# A nanobody against a Granulibacter bethesdensis protein tyrosine phosphatase

Target sequence: MYAHQQVGTLPRQVSVEAAHNFRDLGGWSTRLGGKVRFGRVFRSAAIPADRDNIAPEIAALNLKAVCDFRSESESAVSDSVFTHLPGVTVHRLPINPAVGGSIIELLTRGAQTGEDISHLLRRAYIAYALEWGPSYRGMFDLLLQNDIPLLLHCSIGKDRTGFGAALILRAVGVRWDDILEDYLATNQLWEPDQQLLDRVPRHARATLLNAHEEMLHAAFEAIRLEYGSIERYFERALGLTALSREKLCDLLVS

Starting nanobody, numbered sequentially along the chain: EVQLVESGGGLVQPGGSLRLSCAASGVTFRNTSTGWFRQAPGKGREFVATHQDVEGYERTNYADSVKGRFTISRDNAGNSVYLQMNSLRAEDTAVYYCLFIIYERIRGLSQYYYWGQGTQVTVSS

The two are predicted to dock like this:
């Protein structure tokens, strides 16, 4: 049940958005006109498998493909609902920075090294951009092959997924303020369960359990510093040429 | 407000046919996904069929257990979705629910899910 969200005057039903950091990337305006189409690209947290009860709302999306950015160790611990949906292909596109890709990995690294958790998370974001391009390239390859509707997720759907979503929105010309609004919506649409809260020390919760503009900005600043422009990054790191971005707009923008 | 009303359920012999209807009010069929789900006693809701028609993307999908026997369709002018069920079997006995997903962006939310109240289908000699 969507316990902490108020939705104006519209009636509410059980919503995947409240439980699993779930949303459609549709509806954002682009610089060249038009809007990102609904029903094409979704993002979420990992959704635990329930072989006896697949959430009907997920089934109704008619997904064709899923990008699973979790590391192999994360995937081994928690099976996702998506592997049990008929007609859906799950593509393992792991993102696992040396400093840690998951909350638990970052906490472990921080405990072992004494490094500030904010610093480690920022380094992880920089690594997404500068070291893990092949996984994000795989995501764009799926989009360009029209493997749509596509869902991207990691464990929480905040960091690795949030950067992936930001790349898609930027590639089709969505303004930074809107990209940031989608990214920060995690702070309204996701709430850690008690198991996760028990594992995250109180002093690390604000950093690790919230989306922060600083972190997304650090990834894009690293791109600017390393590649000179986002267009060069798209092309050299992600294989996304001007022509490919044009095709992407044809697929994702109305 | 969105309201969904299913109809067309009933008792039918194995091999028979039924046509379920789901009439929607308070909504237009712009940017929607629709579907049918069913629930047998003591079980969770099971996917049956969906029809997606969102911003020019159209896709229909069926559960393997009903493929070839059931057909989902829509009447956009009448705001109705249908499930034609042929060659019915005892295992098709369940309460059938329609689902509408309406896509719009309000305060970070992008999808709204609405369920009907259900209609009973019983396949028995």
């Amino acid at each position: 049940m969507y316990a902490h969200q108020q939705v104006g005057t519209l009636p509410r039903q059980v919503s995947v958005e409240a439980a699993h950091n779930f949303r459609d990337l549709g509806g954002w305006s682009t610089r060249l006109g038009g809007k990102v189409r609904f029903g094409r690209v979704f993002r979420s947290a990992a959704i635990p498998a329930d072989r006896d009860n697949i959430a009907p709302e997920i089934a109704a999306l008619n997904l064709k493909a899923v990008c699973d950015f979790r590391s192999e160790s994360e995937s081994a611990v928690s099976d996702s609902v998506f592997t049990h949906l008929p007609g859906v292909t799950v593509h393992r596109l792991p993102i696992n920075p040396a400093v840690g890709g998951s909350i638990i990995e970052l906490l472990t690294r921080g405990a072992q090294t004494g490094e500030d958790i904010s610093h480690l998370l920022r380094r992880a974001y920089i690594a997404y951009a500068l070291e893990w391009g092949p996984s994000y390239r795989g995501m764009f390859d799926l989009l360009l092959q029209n493997d749509i509707p596509l869902l991207l997720h990691c464990s929480i759907g905040k960091d690795r997924t949030g950067f992936g979503a930001a790349l898609i929105l930027r590639a089709v010309g969505v303004r930074w303020d809107d990209i940031l609004e989608d990214y920060l919506a995690t702070n309204q649409l996701w709430e850690p369960d008690q198991q996760l809260l028990d594992r995250v020390p109180r002093h690390a919760r604000a950093t690790l359990l919230n989306a922060h503009e600083e972190m997304l900005h650090a990834a894009f600043e690293a791109i600017r510093l390393e590649y000179g422009s986002i267009e060069r990054y798209f092309e050299r790191a992600l294989g996304l040429t001007a022509l490919s971005r044009e095709k992407l707009c044809d697929l994702l923008v109305s | 407000e969105v309201q969904l009303v299913e109809s067309g359920g009933g008792l039918v012999q194995p091999g028979g046919s039924l046509r379920l209807s789901c009439a929607a009010s308070g909504v237009t069929f712009r940017n929607t996904s629709t579907g049918w789900f069913r629930q047998a006693p003591g079980k969770g809701r099971e996917f049956v069929a969906t029809h997606q028609d969102v911003e020019g993307y159209e896709r229909t999908n069926y559960a393997d257990s009903v493929k070839g026997r059931f057909t989902i369709s829509r009447d956009n002018a009448g705001n109705s979705v249908y499930l034609q069920m042929n060659s019915l079997r005892a295992e098709d006995t369940a309460v059938y629910y329609c689902l509408f997903i309406i896509y719009e962006r309000i305060r970070g939310l992008s999808q709204y899910y609405y369920w009907g109240q259900g209609t009973q289908v019983t396949v028995s000699s």

All structures here are computed, and each mutation's effect is inferred from predictions rather than measured.

## Along CDR3

The first mutant carries Tyr113Pro in the binder's CDR3, where the tyrosine rests against the target's Glu57. Predicted affinity falls, and the starting design stays. The mutant has no reliable docked position to inspect, but proline removes the aromatic ring and restricts the backbone, and either could be costly.

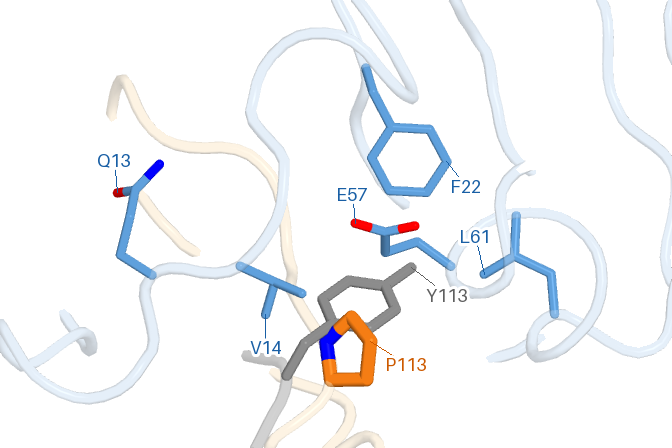
Tyr113Pro near the target's Gln13, Val14 and Glu57, with the old side chain gray, the new one orange and target residues blue. Throughout, dashed lines are the polar contacts of just the one model drawn; some don't hold up in repeat predictions, and the text doesn't count them.

Next door, Tyr112Leu replaces a ring that only grazes the target's Pro11. This leaves the nanobody an equally good binder in the prediction, and the mutation is not kept. Leucine brushes the target's Gln13 instead, while the binder's Gln111 stops packing against target Asp24. So marginal a position probably has little need for a ring.

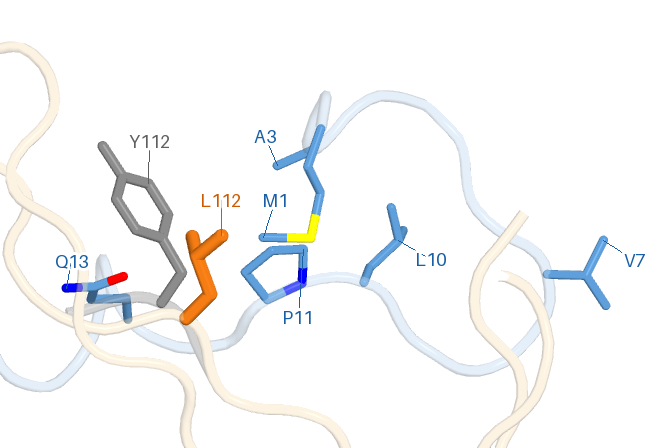
Tyr112Leu beside the target's Leu10, Pro11 and Gln13.

Ser110Pro changes a binder residue that lies against the target's Asp24 and hydrogen-bonds to its backbone. The prediction points to a worse binder, so serine stays. No dependable binding pose emerges. Proline has neither a hydroxyl nor a backbone NH, so it likely cannot maintain that bond.

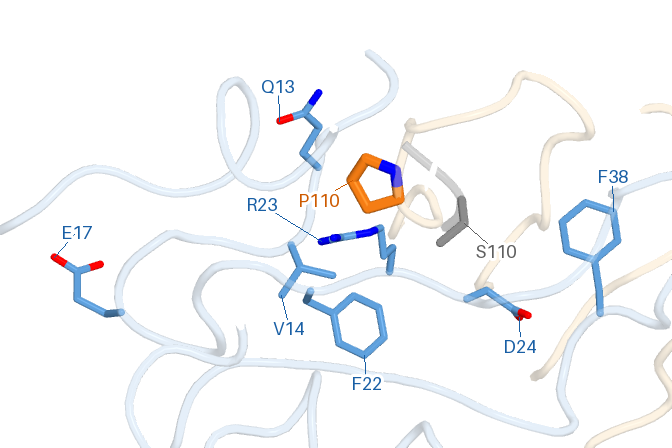
Ser110Pro with the target's Glu17, Asp24 and Phe38.

At the base of CDR3, Leu99Lys swaps out a side chain that lightly touches the target's helix at Pro56 and Ala60. I read the prediction as a large loss for binding, and the mutation is dropped. The mutant's placement is uncertain. Leucine may matter mostly as support for its own loop, a job that a long, charged lysine would do poorly.

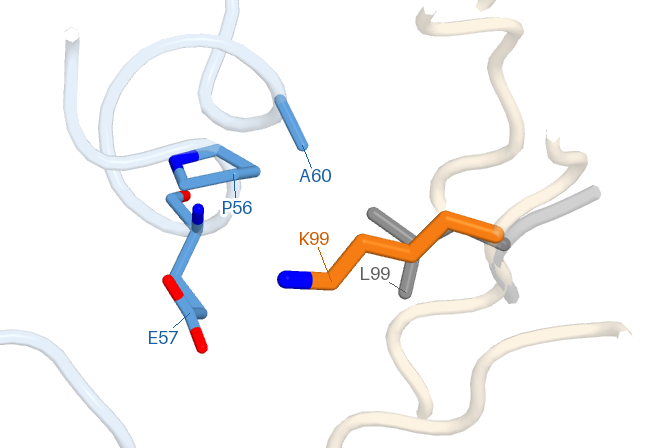
Leu99Lys facing the target's Pro56, Glu57 and Ala60.

Leu109Phe enlarges a binder side chain that packs against the target's Tyr2 and Glu17. Modelled association is strongly disfavored relative to the starting design, which remains the best design so far. There is no trustworthy pose to explain why, though a rigid ring may not fit where leucine does.

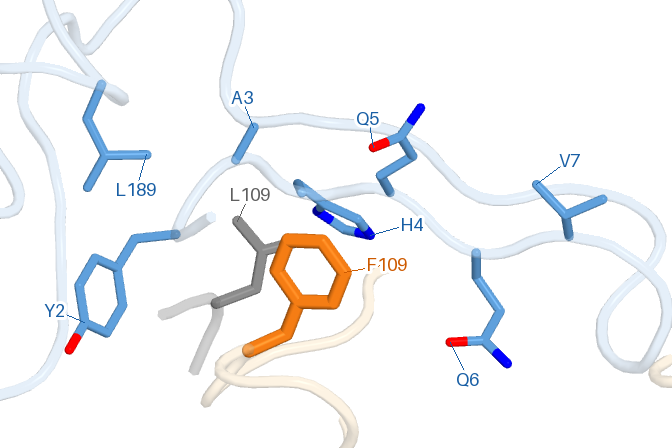
Leu109Phe near the target's N-terminal residues Tyr2 to Val7 and its Leu189.

## The loops facing Asn62 and Asp24

In CDR2, Gln52Ile alters a residue that skims the target's Gly39, Leu61, Asn62 and Pro149. Predicted affinity drops sharply, so glutamine stays. The mutant finds no convincing position on the target. Isoleucine gives up a flexible side chain with a polar tip, which may matter more than those light contacts suggest.

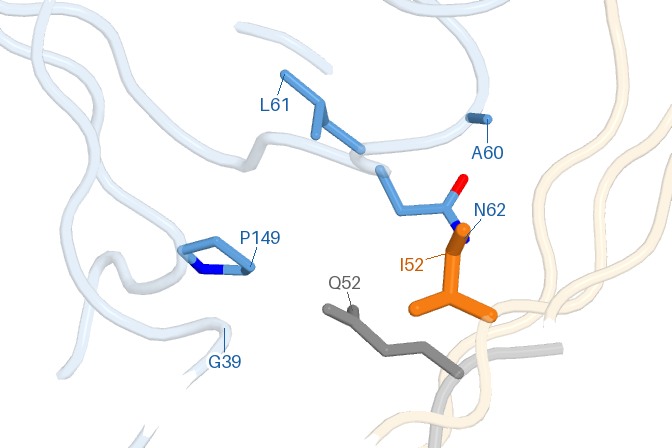
Gln52Ile among the target's Gly39, Leu61, Asn62 and Pro149.

Back in CDR3, Ser110Thr adds a methyl group to the serine that bonds to the backbone of the target's Asp24. This makes the nanobody a stronger predicted binder, and it becomes the best design so far. Threonine keeps the Asp24 contacts and also reaches target Phe38. Elsewhere, binder Tyr113 gains packing on target Val14, while binder Thr50 and Gln111 lose some of theirs. Unlike proline, threonine preserves hydrogen bonding, and its methyl probably adds useful packing.

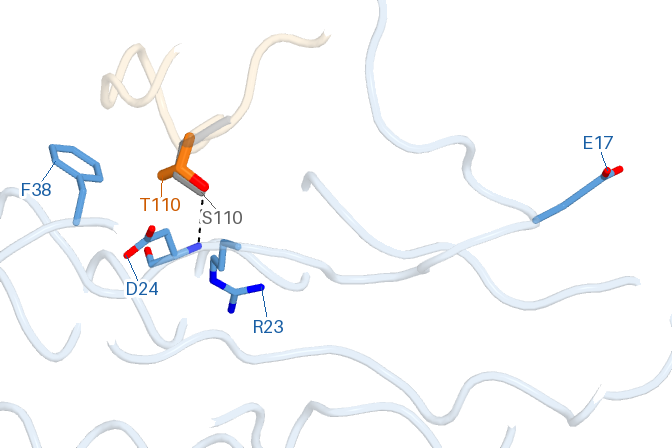
Ser110Thr beside the target's Glu17, Asp24 and Phe38.

On top of Thr110 comes Thr50Asn, at a CDR2 residue that hydrogen-bonds to the target's Asn62. The computed verdict is a much worse binder, and the mutation is discarded. Asparagine bonds to the backbone of target Ala60 instead, and the whole nanobody shifts. Binder Val54 loses its backbone bond to target Arg40, and binder Gln111 its bond to target Asp24. The longer side chain seems to find its new partner at the expense of the wider fit.

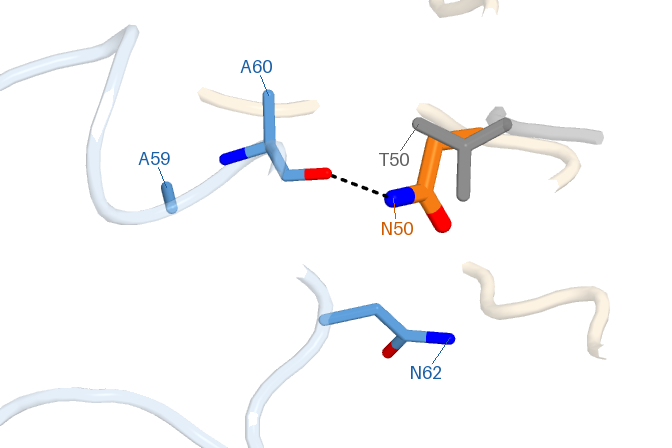
Thr50Asn with the target's Ala59, Ala60 and Asn62.

Gln111Ile, also made on the Thr110 design, replaces a CDR3 residue that packs against the target's Phe22 and hydrogen-bonds to its Asp24. As I see it, the prediction is a gain for binding, and Ile111 is carried forward. Isoleucine packs against target Phe22, Asp24 and Phe42, while its backbone bonds to target Gln13 and Glu17. Binder Leu109 and Trp115 pick up packing on target Glu17 and Glu57, respectively, though binder Tyr113 leaves target Val14. Beside these phenylalanines, a hydrophobic side chain appears to be worth more than glutamine's polar tip.

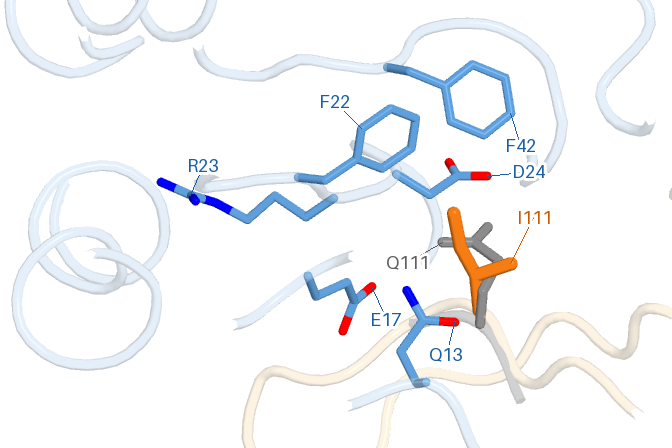
Gln111Ile with the target's Glu17, Phe22, Asp24 and Phe42.

## Around the target's Ala60 and Leu61

Leu99Ile moves the branch point of a binder side chain that now only just reaches the target's Ala60. Predicted association is heavily disfavored relative to the best design so far, so leucine stays. Isoleucine makes no consistent target contact. Binder Phe47, Thr50 and Arg59 gain packing around target Ala59 to Asn62, but binder Leu109 and Thr110 lose their hold on target Glu17. Hydrophobicity alone is evidently not enough, and leucine's shape may help position CDR3.

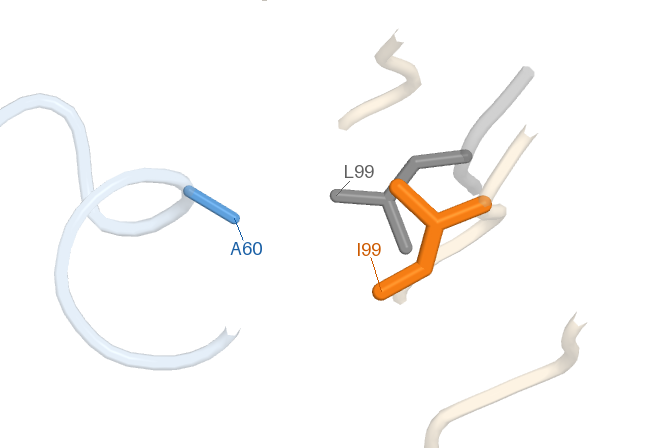
Leu99Ile opposite the target's Ala60.

Gln52Phe revisits CDR2, where the glutamine now hydrogen-bonds to the target's Asn62 and the backbone of its Leu61. Computed affinity is reduced, and the mutation is set aside. The ring packs against target Gly39, Leu61, Asn62 and Pro149, and nearby binder residues gain contacts too. However, glutamine's bonds disappear, as do those from binder Thr50 and Arg59 to target Asn62. Together with the isoleucine result, this suggests that nonpolar bulk cannot replace polar bonding here.

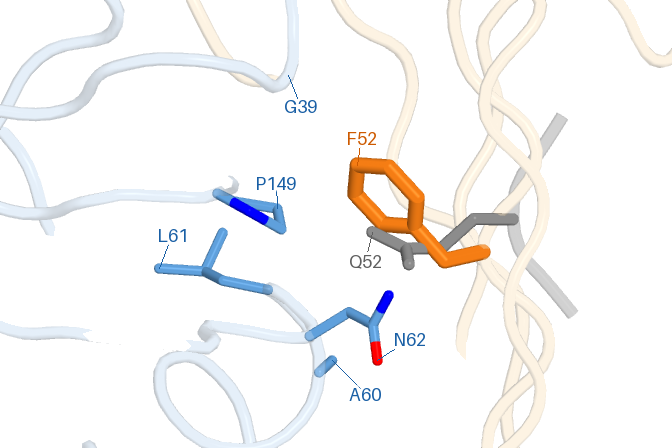
Gln52Phe surrounded by the target's Gly39, Leu61, Asn62 and Pro149.

Leu99Asn puts a polar group of similar shape in place of the binder leucine that grazes target Ala60. The nanobody comes out a weaker predicted binder, and leucine is retained. Asparagine touches Ala60 just as lightly, but binder Gln52 loses its bond to target Leu61, and binder Trp115 its bond to target Glu57. Direct contacts explain little at position 99. The results with lysine, isoleucine and asparagine together suggest a supporting role that needs both leucine's shape and its hydrophobicity.

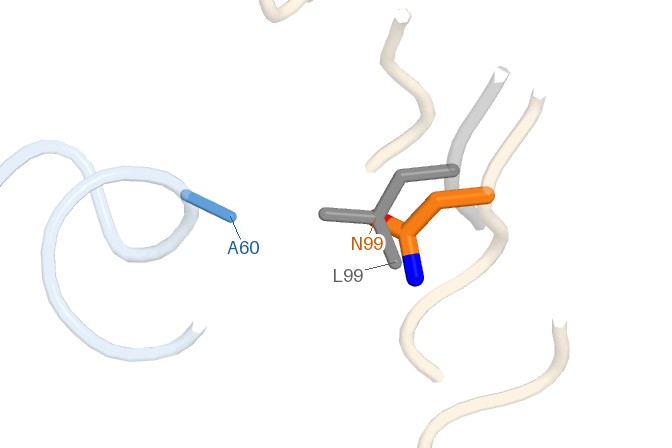
Leu99Asn next to the target's Ala60.

## The surface around the target's Phe38

Tyr103Trp expands a CDR3 ring that sits against the target's Phe38, Phe42 and Leu61. The prediction marks this as a far worse binder, so tyrosine stays. Tryptophan still meets both phenylalanines, touches target Gly39 and bonds to target Asp24, but the nanobody moves. Despite new contacts elsewhere, binder Arg105 loses its bond to the Asp24 backbone, and binder Leu109 and Thr110 lose contacts with target Glu17. The larger ring probably pushes the rest of CDR3 out of place.

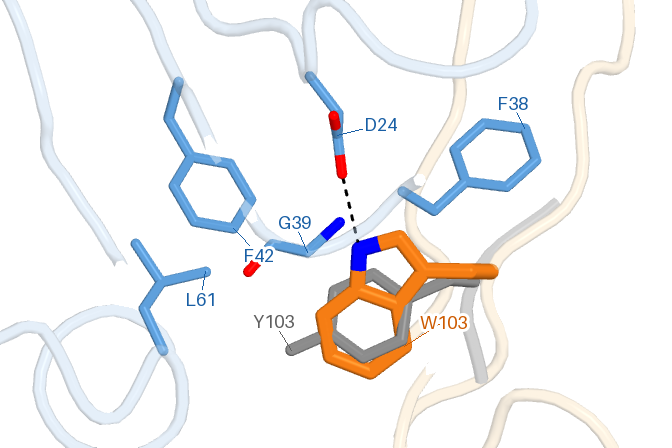
Tyr103Trp against the target's Asp24, Phe38, Phe42 and Leu61.

Glu55Asp shortens a CDR2 side chain that packs against the target's Arg37 and Phe38. This residue also bonds to the Phe38 backbone, and through its own backbone to target Arg37 and Arg40. To my eye the prediction is a win for binding, and the mutation is kept. Aspartate preserves those bonds and the Arg37 packing, although both it and binder Thr110 stop packing against Phe38. The contacts do not explain the gain. Perhaps the shorter side chain holds its negative charge near the arginines with less flexibility to give up.

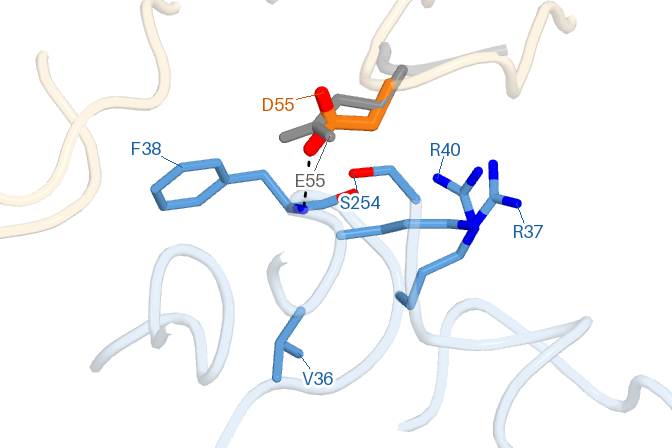
Glu55Asp beside the target's Arg37, Phe38 and Arg40.

## What this target wants

The best design overall combines Ser110Thr, Gln111Ile and Glu55Asp. It has a confidently modelled interface and is predicted to bind far better than the starting nanobody.

Final sequence: EVQLVESGGGLVQPGGSLRLSCAASGVTFRNTSTGWFRQAPGKGREFVATHQDVDGYERTNYADSVKGRFTISRDNAGNSVYLQMNSLRAEDTAVYYCLFIIYERIRGLTIYYYWGQGTQVTVSS

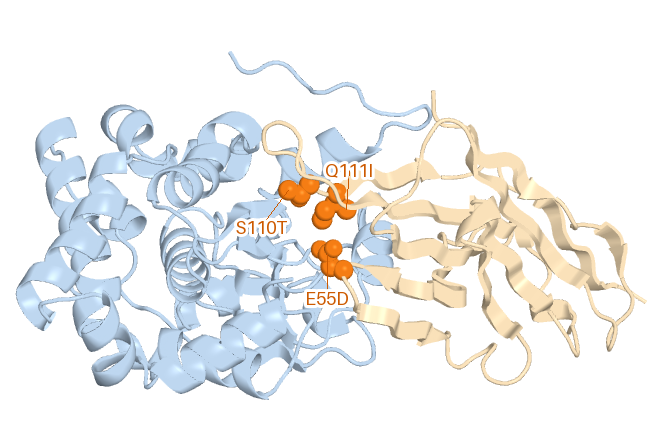
The final complex, with the target pale blue, the binder pale orange and the side chains that differ from the start shown as orange spheres.

In CDR3, the predictions favor a small hydroxyl-bearing residue at 110, preferably threonine, to engage the target's Glu17 and Asp24. They favor hydrophobic isoleucine at 111 against target Phe22 and Phe42, and tyrosine at 103 against target Phe38 and Phe42. Leucine is preferred at binder positions 99 and 109, while 112 accepts either tyrosine or leucine.

In CDR2, they favor polar side chains of the right reach: Thr50 and Gln52 toward the target's Leu61 and Asn62, and a short, acidic Asp55 beside its Arg37 and Arg40.

They argue against proline at binder positions 110 and 113, bulkier side chains at 103 and 109, asparagine at 50, nonpolar residues at 52, and even conservative swaps at 99. New local contacts tend not to pay in these predictions when they cost the existing hydrogen bonds to the target's Glu17, Asp24 or Asn62.